The target was the biofilm development protein YmgB/AriR from Nostocales.

Target sequence: MNSPALLYPSISTPAETAVKKIVDKIISSGIMSRQDHTLLTSTILANGDLTEGERRLINRVFDHIQTGQLKLSDW

Starting antibody Fv, numbered sequentially along each chain: VH: EVQLLESGGGLVQPGGSLRLSCAASGFTLSNNRMTWVRQAPGKGLEWVSSIWPGRGKTYYADSVKGRFTISRDNSKNTLYLQMNSLRAEDTAVYYCAKDEIPFLVFYSIDLWGRGTLVTVSS VL: DIQMTQSPSSLSASVGDRVTITCRASQSIGYELNWYQQKPGKAPKLLIYAASRLSSGVPSRFSGSGSGTDFTLTISSLQPEDFATYYCQQTNRNIWTFGQGTKLEIK

Computed backbone of the complex, before any changes:
């Protein structure tokens, strides 16, 4: 049971981990409110420029919206 | 009214220098990612440089890296592009642009200045 | 750098035609693709962001689609004011790149 993480180390900062936690909650609930969106975007922008990991997370959220797996509420 | 107004273009010899200015009104420049885009006569758009909000991390196209410097003066709400060691291929209209984030952190450019022409010719 | 390649480089079309312009990225950019319109002597105007989302005030005859490396801008019924040059742009990196442009001319 060897982890591929040793061959492909993830870019994992405390800030990127915070973004991932927010995204995982949004995706698991299937709903993104305006408050969720504000928290997500402000957390990302507080880090400075976007990391590759953060870009993947944002694109994953958008893909779930485009495929109907995630609904926008309070919009 | 929200506006961007470029100035400082003109005719310069190869190897010379120019500083472009972009006066911003109607918003705080340092709260926004700001960008220079250029367009050579009859050619397409080329991204030149951007400066991030806050601490102002900067990025450059390979074609200008080491020769051009993007900066801002927050007290004057003005963006600058210092252009050194100019070459004929730097001849272009230079646009000042404000980046926009209407949804998630998907950047776009929806506020552009009128442009200022830089001609590098001997 | 991520290269953006547009097709075609130019085309001629008539009012009322359906027009399709494509853009290909050299690497996956997810949905981080914008489309701009530029008329002679004017600054560019944003049409589409995030591959498919219409910018405010842009007519609904414009639409965008795609993800990853292949993207399309469609004008469903061409109007006289749509004769312009169109550019795609990626924002998936901190260094941005534009496609070379597609010139749309009246036939």
């Amino acid at each position: 049971m060897n982890s591929p993480a040793l061959l492909y180390p993830s870019i994992s900062t405390p800030a990127e981990t915070a973004v991932k936690k927010i995204v995982d909650k949004i995706i698991s609930s299937g709903i993104m409110s305006r408050q969720d969106h504000t928290l997500l975007t402000s957390t990302i922008l507080a880090n400075g420029d976007l990391t590759e990991g953060e870009r993947r997370l944002i694109n994953r959220v958008f893909d779930h919206i485009q495929t109907g797996q995630l609904k926008l509420s309070d919009w | 009214e929200v506006q961007l107004l470029e100035s400082g273009g003109g005719l310069v010899q190869p190897g010379g220098s120019l500083r472009l200015s972009c006066a911003a009104s109607g918003f705080t420049l340092s709260n926004n990612r700001m960008t220079w885009v250029r367009q050579a006569p009859g050619k397409g758009l080329e991204w030149v440089s951007s400066i991030w909000p806050g601490r102002g991390k900067t990025y450059y196209a390979d074609s200008v890296k080491g020769r051009f410097t993007i900066s801002r003066d927050n007290s004057k709400n003005t963006l600058y592009l210092q252009m050194n060691s100019l070459r004929a291929e730097d001849t272009a209209v230079y646009y000042c642009a404000k980046d926009e984030i209407p949804f998630l952190v998907f950047y776009s450019i929806d506020l552009w200045g009128r442009g200022t022409l830089v001609t590098v010719s001997s | 750098d991520i290269q953006m390649t547009q097709s075609p480089s130019s085309l001629s079309a008539s009012v009322g035609d359906r027009v399709t312009i494509t853009c290909r990225a050299s690497q996956s950019i997810g949905y981080e693709l914008n489309w701009y319109q530029q008329k002679p002597g004017k600054a560019p105007k944003l049409l589409i962001y995030a591959a498919s989302r219409l910018s405010s005030g842009v007519p609904s005859r414009f639409s965008g689609s795609g993800s990853g490396t292949d993207f399309t801008l469609t004008i469903s019924s061409l109007q006289p004011e749509d004769f312009a040059t169109y550019y795609c742009q990626q924002t998936n990196r901190n260094i941005w790149t534009f496609g070379q442009g597609t010139k749309l001319e009246i036939k």

All structures and binding effects described here were computed, not measured.

## Mutant 1

With heavy-chain Tyr59Arg, Ile101Leu and Leu104Arg, predicted binding was severely impaired, so the starting design remained the template. Tyr59 had hydrogen-bonded to target Asp49, Ile101 had touched target Leu45, and Leu104 had nestled among target Met32, His37, Ile58, Val61 and Phe62. The mutant could not be placed reliably on the target. A charge in that greasy pocket is a plausible culprit.

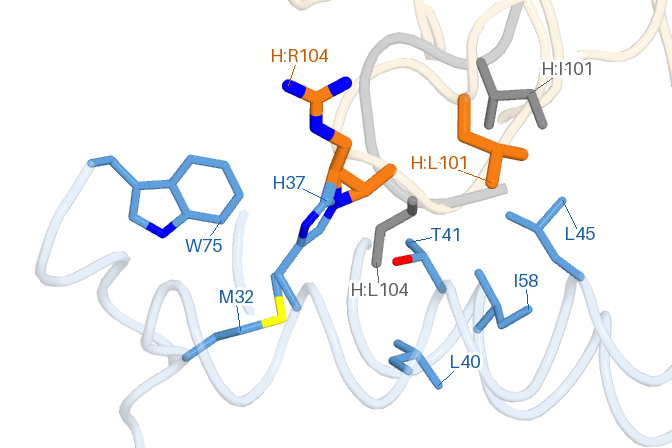
Heavy-chain Leu104Arg and Ile101Leu near target Met32, His37 and Leu45, with old side chains gray, new ones orange and target residues blue. Throughout, dashed lines are the polar contacts of just the one model drawn; only those that persist from model to model count as bonds in the text.

## Mutant 2

The light-chain Tyr31Lys/Asn92Tyr variant was predicted to bind far less avidly than the template. In CDR-L1, Tyr31 had lain against target Phe62, Asp63 and Gln66, hydrogen-bonding to Asp63 and, through backbone, Asn59. Asn92 had made a backbone hydrogen bond to target Arg55. No dependable complex emerged, and either substitution could have been responsible.

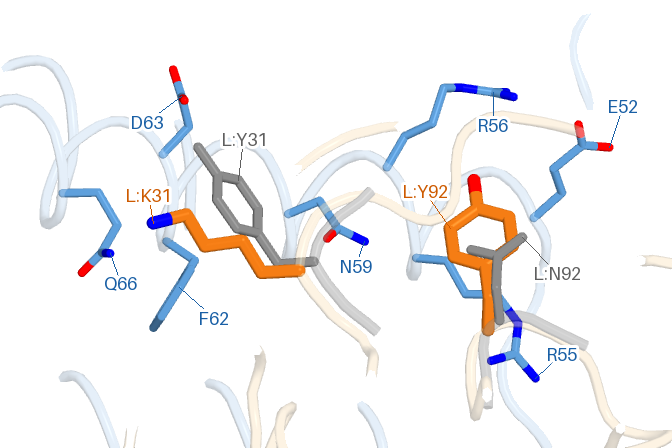
Light-chain Tyr31Lys and Asn92Tyr overlaid on the template's pose, near target Arg55, Asn59, Phe62 and Asp63.

## Mutant 3

Combining heavy-chain Leu104Gln with light-chain Asn92Tyr left the template the much better predicted binder. The binding mode became uncertain. Glutamine's amide probably suited the hydrophobic pocket poorly, although the accompanying tyrosine prevented a clean attribution.

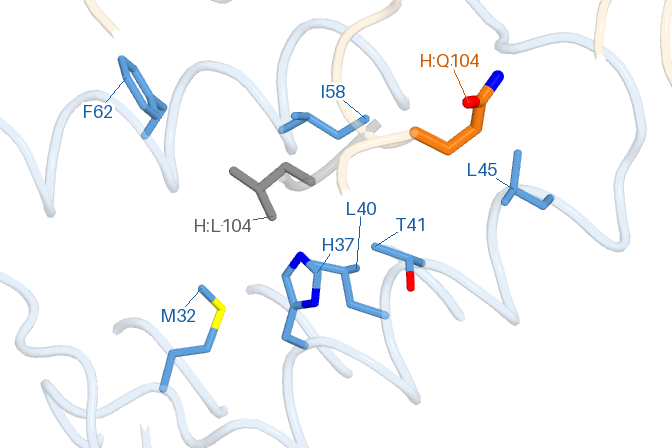
Heavy-chain Leu104Gln overlaid on the template's pose, near target Met32, His37, Ile58 and Phe62.

## Mutant 4

With heavy-chain Phe106Tyr alone, modelled binding was far weaker than the template's. This CDR-H3 ring had rested on target Ile58, Asn59 and Phe62, and adding just a hydroxyl left no convincing placement. The site may be too tight or too sheltered from water for that group.

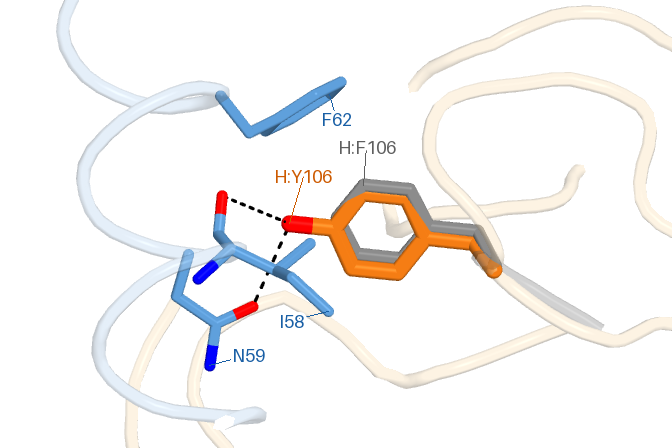
Heavy-chain Phe106Tyr beside target Ile58, Asn59 and Phe62.

## Mutant 5

For heavy-chain Tyr59Ser and Phe106Trp plus light-chain Ile29Val, computed binding strength was much lower than the template's. Ser59 no longer held target Asp49, Trp106 kept only target Ile58, and Val29 lost a faint touch on target Asn59. Heavy-chain Leu104 also slipped off target His37 and Val61, while light-chain Tyr31 lost its backbone bond to Asn59. The larger indole may have displaced its neighbours.

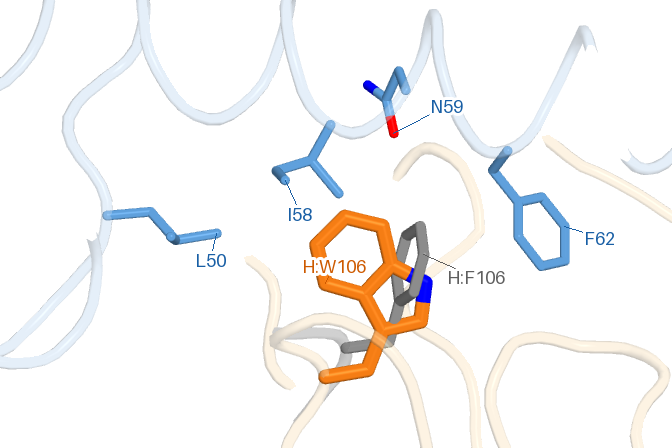
Heavy-chain Phe106Trp near target Leu50, Ile58, Asn59 and Phe62.

## Mutant 6

Under heavy-chain Phe103Trp and Leu104Met with light-chain Tyr31Arg, predicted binding was badly impaired. Phe103 had occupied a largely hydrophobic patch formed by target Met32, His37, Phe62, Ile65, Leu72 and Trp75. Both heavy-chain replacements stayed hydrophobic, yet no trustworthy complex formed. Shape may matter here, or losing Tyr31 may have sufficed.

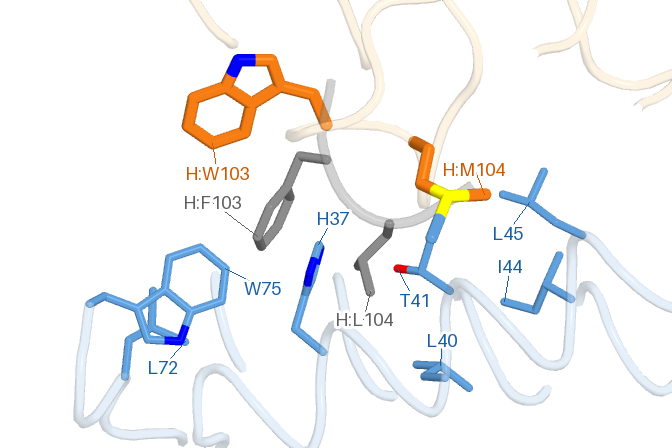
Heavy-chain Leu104Met and Phe103Trp near target His37, Leu40, Leu72 and Trp75.

## Mutant 7

The variant carrying heavy-chain Lys57Arg and light-chain Tyr31Lys and Asn94Gly was expected to bind far less avidly than the template. Lys57 had formed a salt bridge with target Asp49, and Asn94 had hydrogen-bonded to target Asp49 and Arg55. Arginine kept the charge, but glycine removed the amide and lysine the ring. How the mutant sat on the target was unresolved.

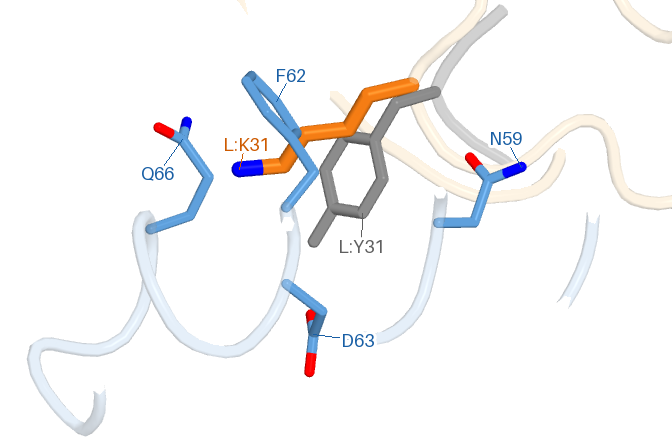
Light-chain Tyr31Lys overlaid on the template's pose, near target Asn59, Phe62, Asp63 and Gln66.

## Mutant 8

Heavy-chain Tyr59Arg with Leu104Ser left the template well ahead in predicted binding. The model found no reliable arrangement. Arginine could in principle pair with target Asp49, but small, polar serine would probably leave leucine's pocket underfilled.

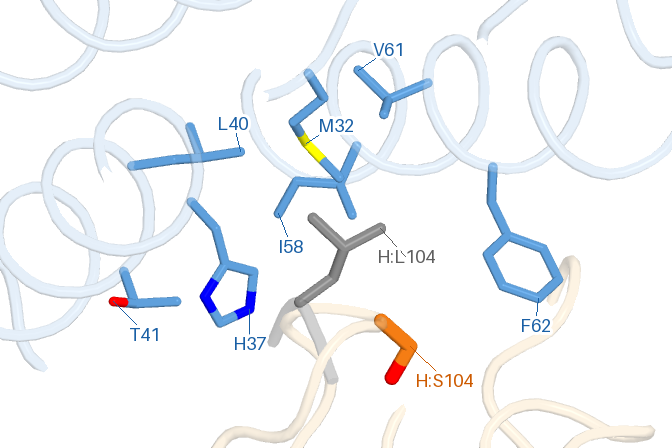
Heavy-chain Leu104Ser near target Met32, His37, Ile58, Val61 and Phe62.

## Mutant 9

With light-chain Gly30Tyr and Trp96Gln, modelled binding was about the same as the template's. Tyr30 leaned on target Asn59, which glycine had only grazed, and position 96 made no consistent contact before or after. There seemed to be room for a ring at 30, but the pair was not kept.

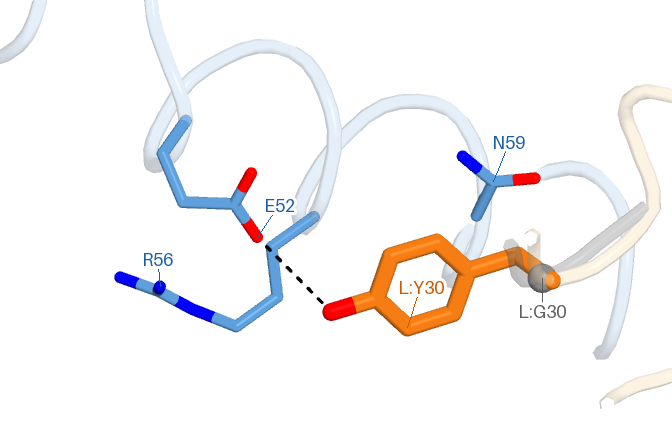
Light-chain Gly30Tyr near target Glu52, Arg56 and Asn59.

## Mutant 10

Predicted binding strength for heavy-chain Ile101Leu with light-chain Tyr31Lys fell far below the template's, and no credible complex was obtained. The heavy-chain swap beside target Leu45 was conservative, so suspicion fell on Tyr31Lys. Lysine could complement target Asp63 but offers no flat face for Phe62.

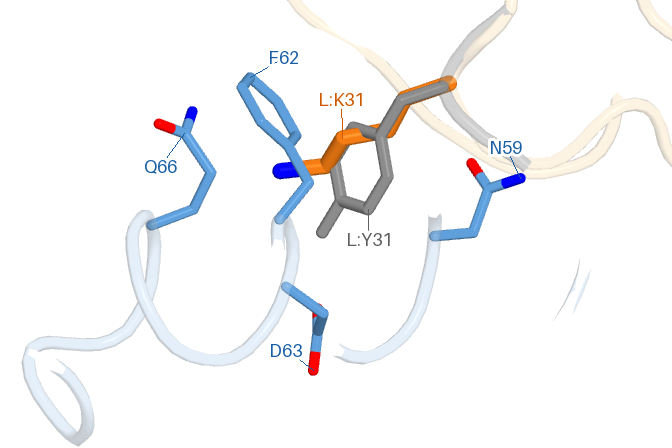
Light-chain Tyr31Lys superimposed on the template's pose, beside target Asn59, Phe62, Asp63 and Gln66.

## Mutant 11

Under heavy-chain Phe106Thr and light-chain Asn92Asp, computed binding was greatly impaired. Aspartate might have suited nearby target Arg55, but threonine could hardly replace a ring spanning target Ile58, Asn59 and Phe62. No clear binding mode remained to separate their effects.

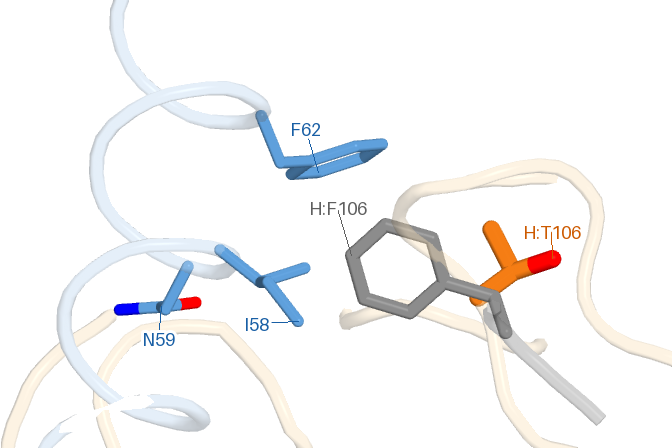
Heavy-chain Phe106Thr beside target Ile58, Asn59 and Phe62.

## Mutant 12

The heavy-chain Pro53Leu variant was predicted to bind more avidly than the template, and replaced it. Neither residue contacted the target consistently at this stage, so contacts did not explain the gain. Removing proline's backbone restriction may have let CDR-H2 settle differently.

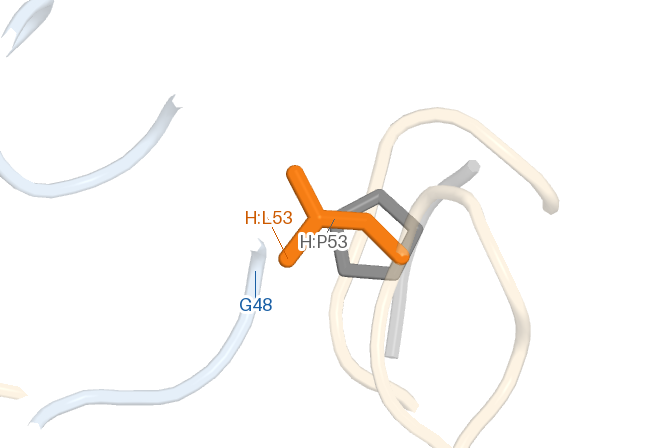
Heavy-chain Pro53Leu near target Gly48.

## Mutant 13

Adding heavy-chain Trp52Thr and Ile101Arg produced a better predicted binder, which became the template. Trp52 had covered target Gly48, Asp49 and Leu50, whereas threonine touched only Asp49. Arg101 still lay against target Leu45, and heavy-chain Lys57 lost its salt bridge to Asp49. These reduced contacts did not account for the improvement, and neither substitution was tested alone.

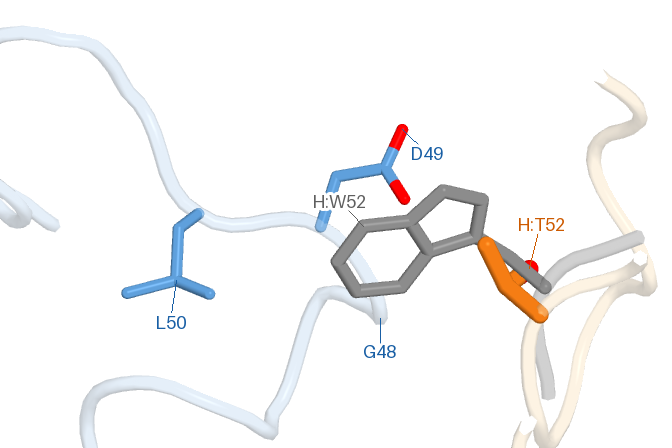
Heavy-chain Trp52Thr beside target Gly48, Asp49 and Leu50.

## Mutant 14

With heavy-chain Arg101Gly and light-chain Gly30Phe and Arg53Leu, modelled binding was stronger than the template's, and all were carried forward. Gly101 gave up target Leu45, while Phe30 and neighbouring light-chain Glu32 gained packing against target Asn59. Light-chain Leu53 met target Phe62 as arginine had, perhaps a better match without the charge. Heavy-chain Tyr59 stopped packing against target Asp49, and light-chain Thr91 lost its backbone bond to target Arg55. No single substitution could be credited.

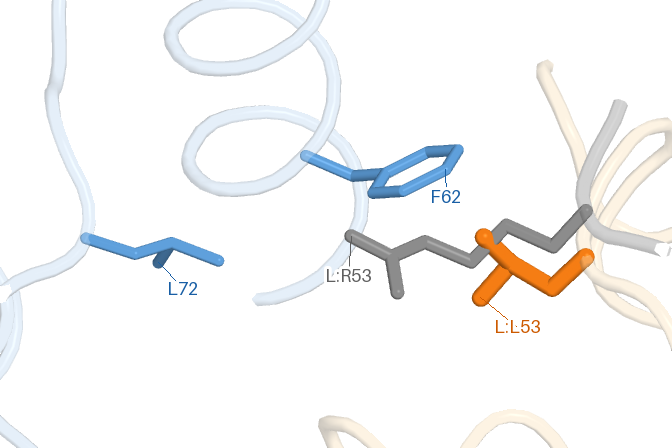
Light-chain Arg53Leu near target Phe62 and Leu72.

## Mutant 15

For heavy-chain Phe103Leu with light-chain Asn92Ser, predicted binding strength was far below the template's, with no dependable placement on the target. Asn92 by then only brushed target Arg55 and Asn59, so the likelier cause was leucine failing to fill phenylalanine's broad patch.

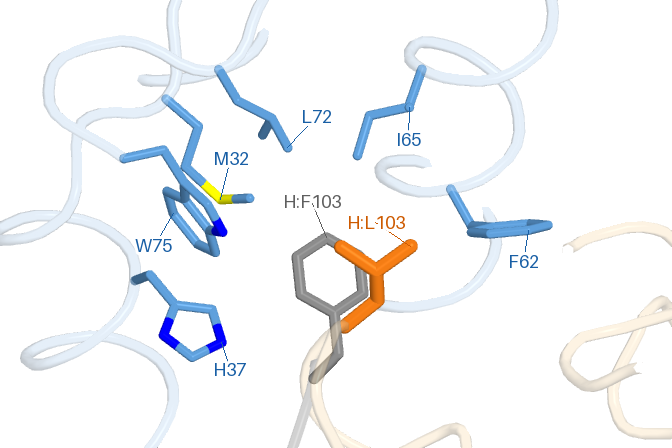
Heavy-chain Phe103Leu among target Met32, His37, Phe62, Ile65, Leu72 and Trp75.

## The resulting design

Mutant 14 was best overall, with a confidently modelled interface and far better predicted binding than the start. It carried heavy-chain Trp52Thr, Pro53Leu and Ile101Gly, plus light-chain Gly30Phe and Arg53Leu.

Final sequence: VH: EVQLLESGGGLVQPGGSLRLSCAASGFTLSNNRMTWVRQAPGKGLEWVSSITLGRGKTYYADSVKGRFTISRDNSKNTLYLQMNSLRAEDTAVYYCAKDEGPFLVFYSIDLWGRGTLVTVSS VL: DIQMTQSPSSLSASVGDRVTITCRASQSIFYELNWYQQKPGKAPKLLIYAASLLSSGVPSRFSGSGSGTDFTLTISSLQPEDFATYYCQQTNRNIWTFGQGTKLEIK

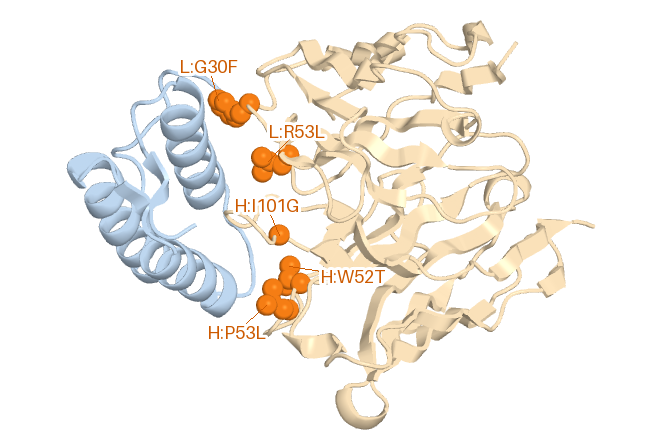
The final complex, with the target pale blue, the binder pale orange and side chains differing from the start as orange spheres.

In this model, heavy-chain Leu53 reached target Leu45 and Gly48, and the Lys57 salt bridge was present again.

The predictions favored a hydrophobic CDR-H3 core: Phe103, Leu104 and Phe106 around target Phe62, with Val105 on target Thr41 and Ile44 and Tyr107 on target Leu50. They also favored keeping light-chain Tyr31 against target Phe62 and Asp63, flanked by Phe30 and Glu32 on target Asn59. At the polar edge, heavy-chain Lys57 and Tyr59 supplied a charge and a hydrogen bond for target Asp49, and light-chain Asn94 an amide for target Arg55.

Predicted gains came from the rim, in mutants changing heavy-chain 52, 53 and 101 and light-chain 30 and 53. The predictions argued against resizing or adding polarity to the core and against replacing light-chain Tyr31 with a basic residue, though of these changes only Phe106Tyr was tested on its own.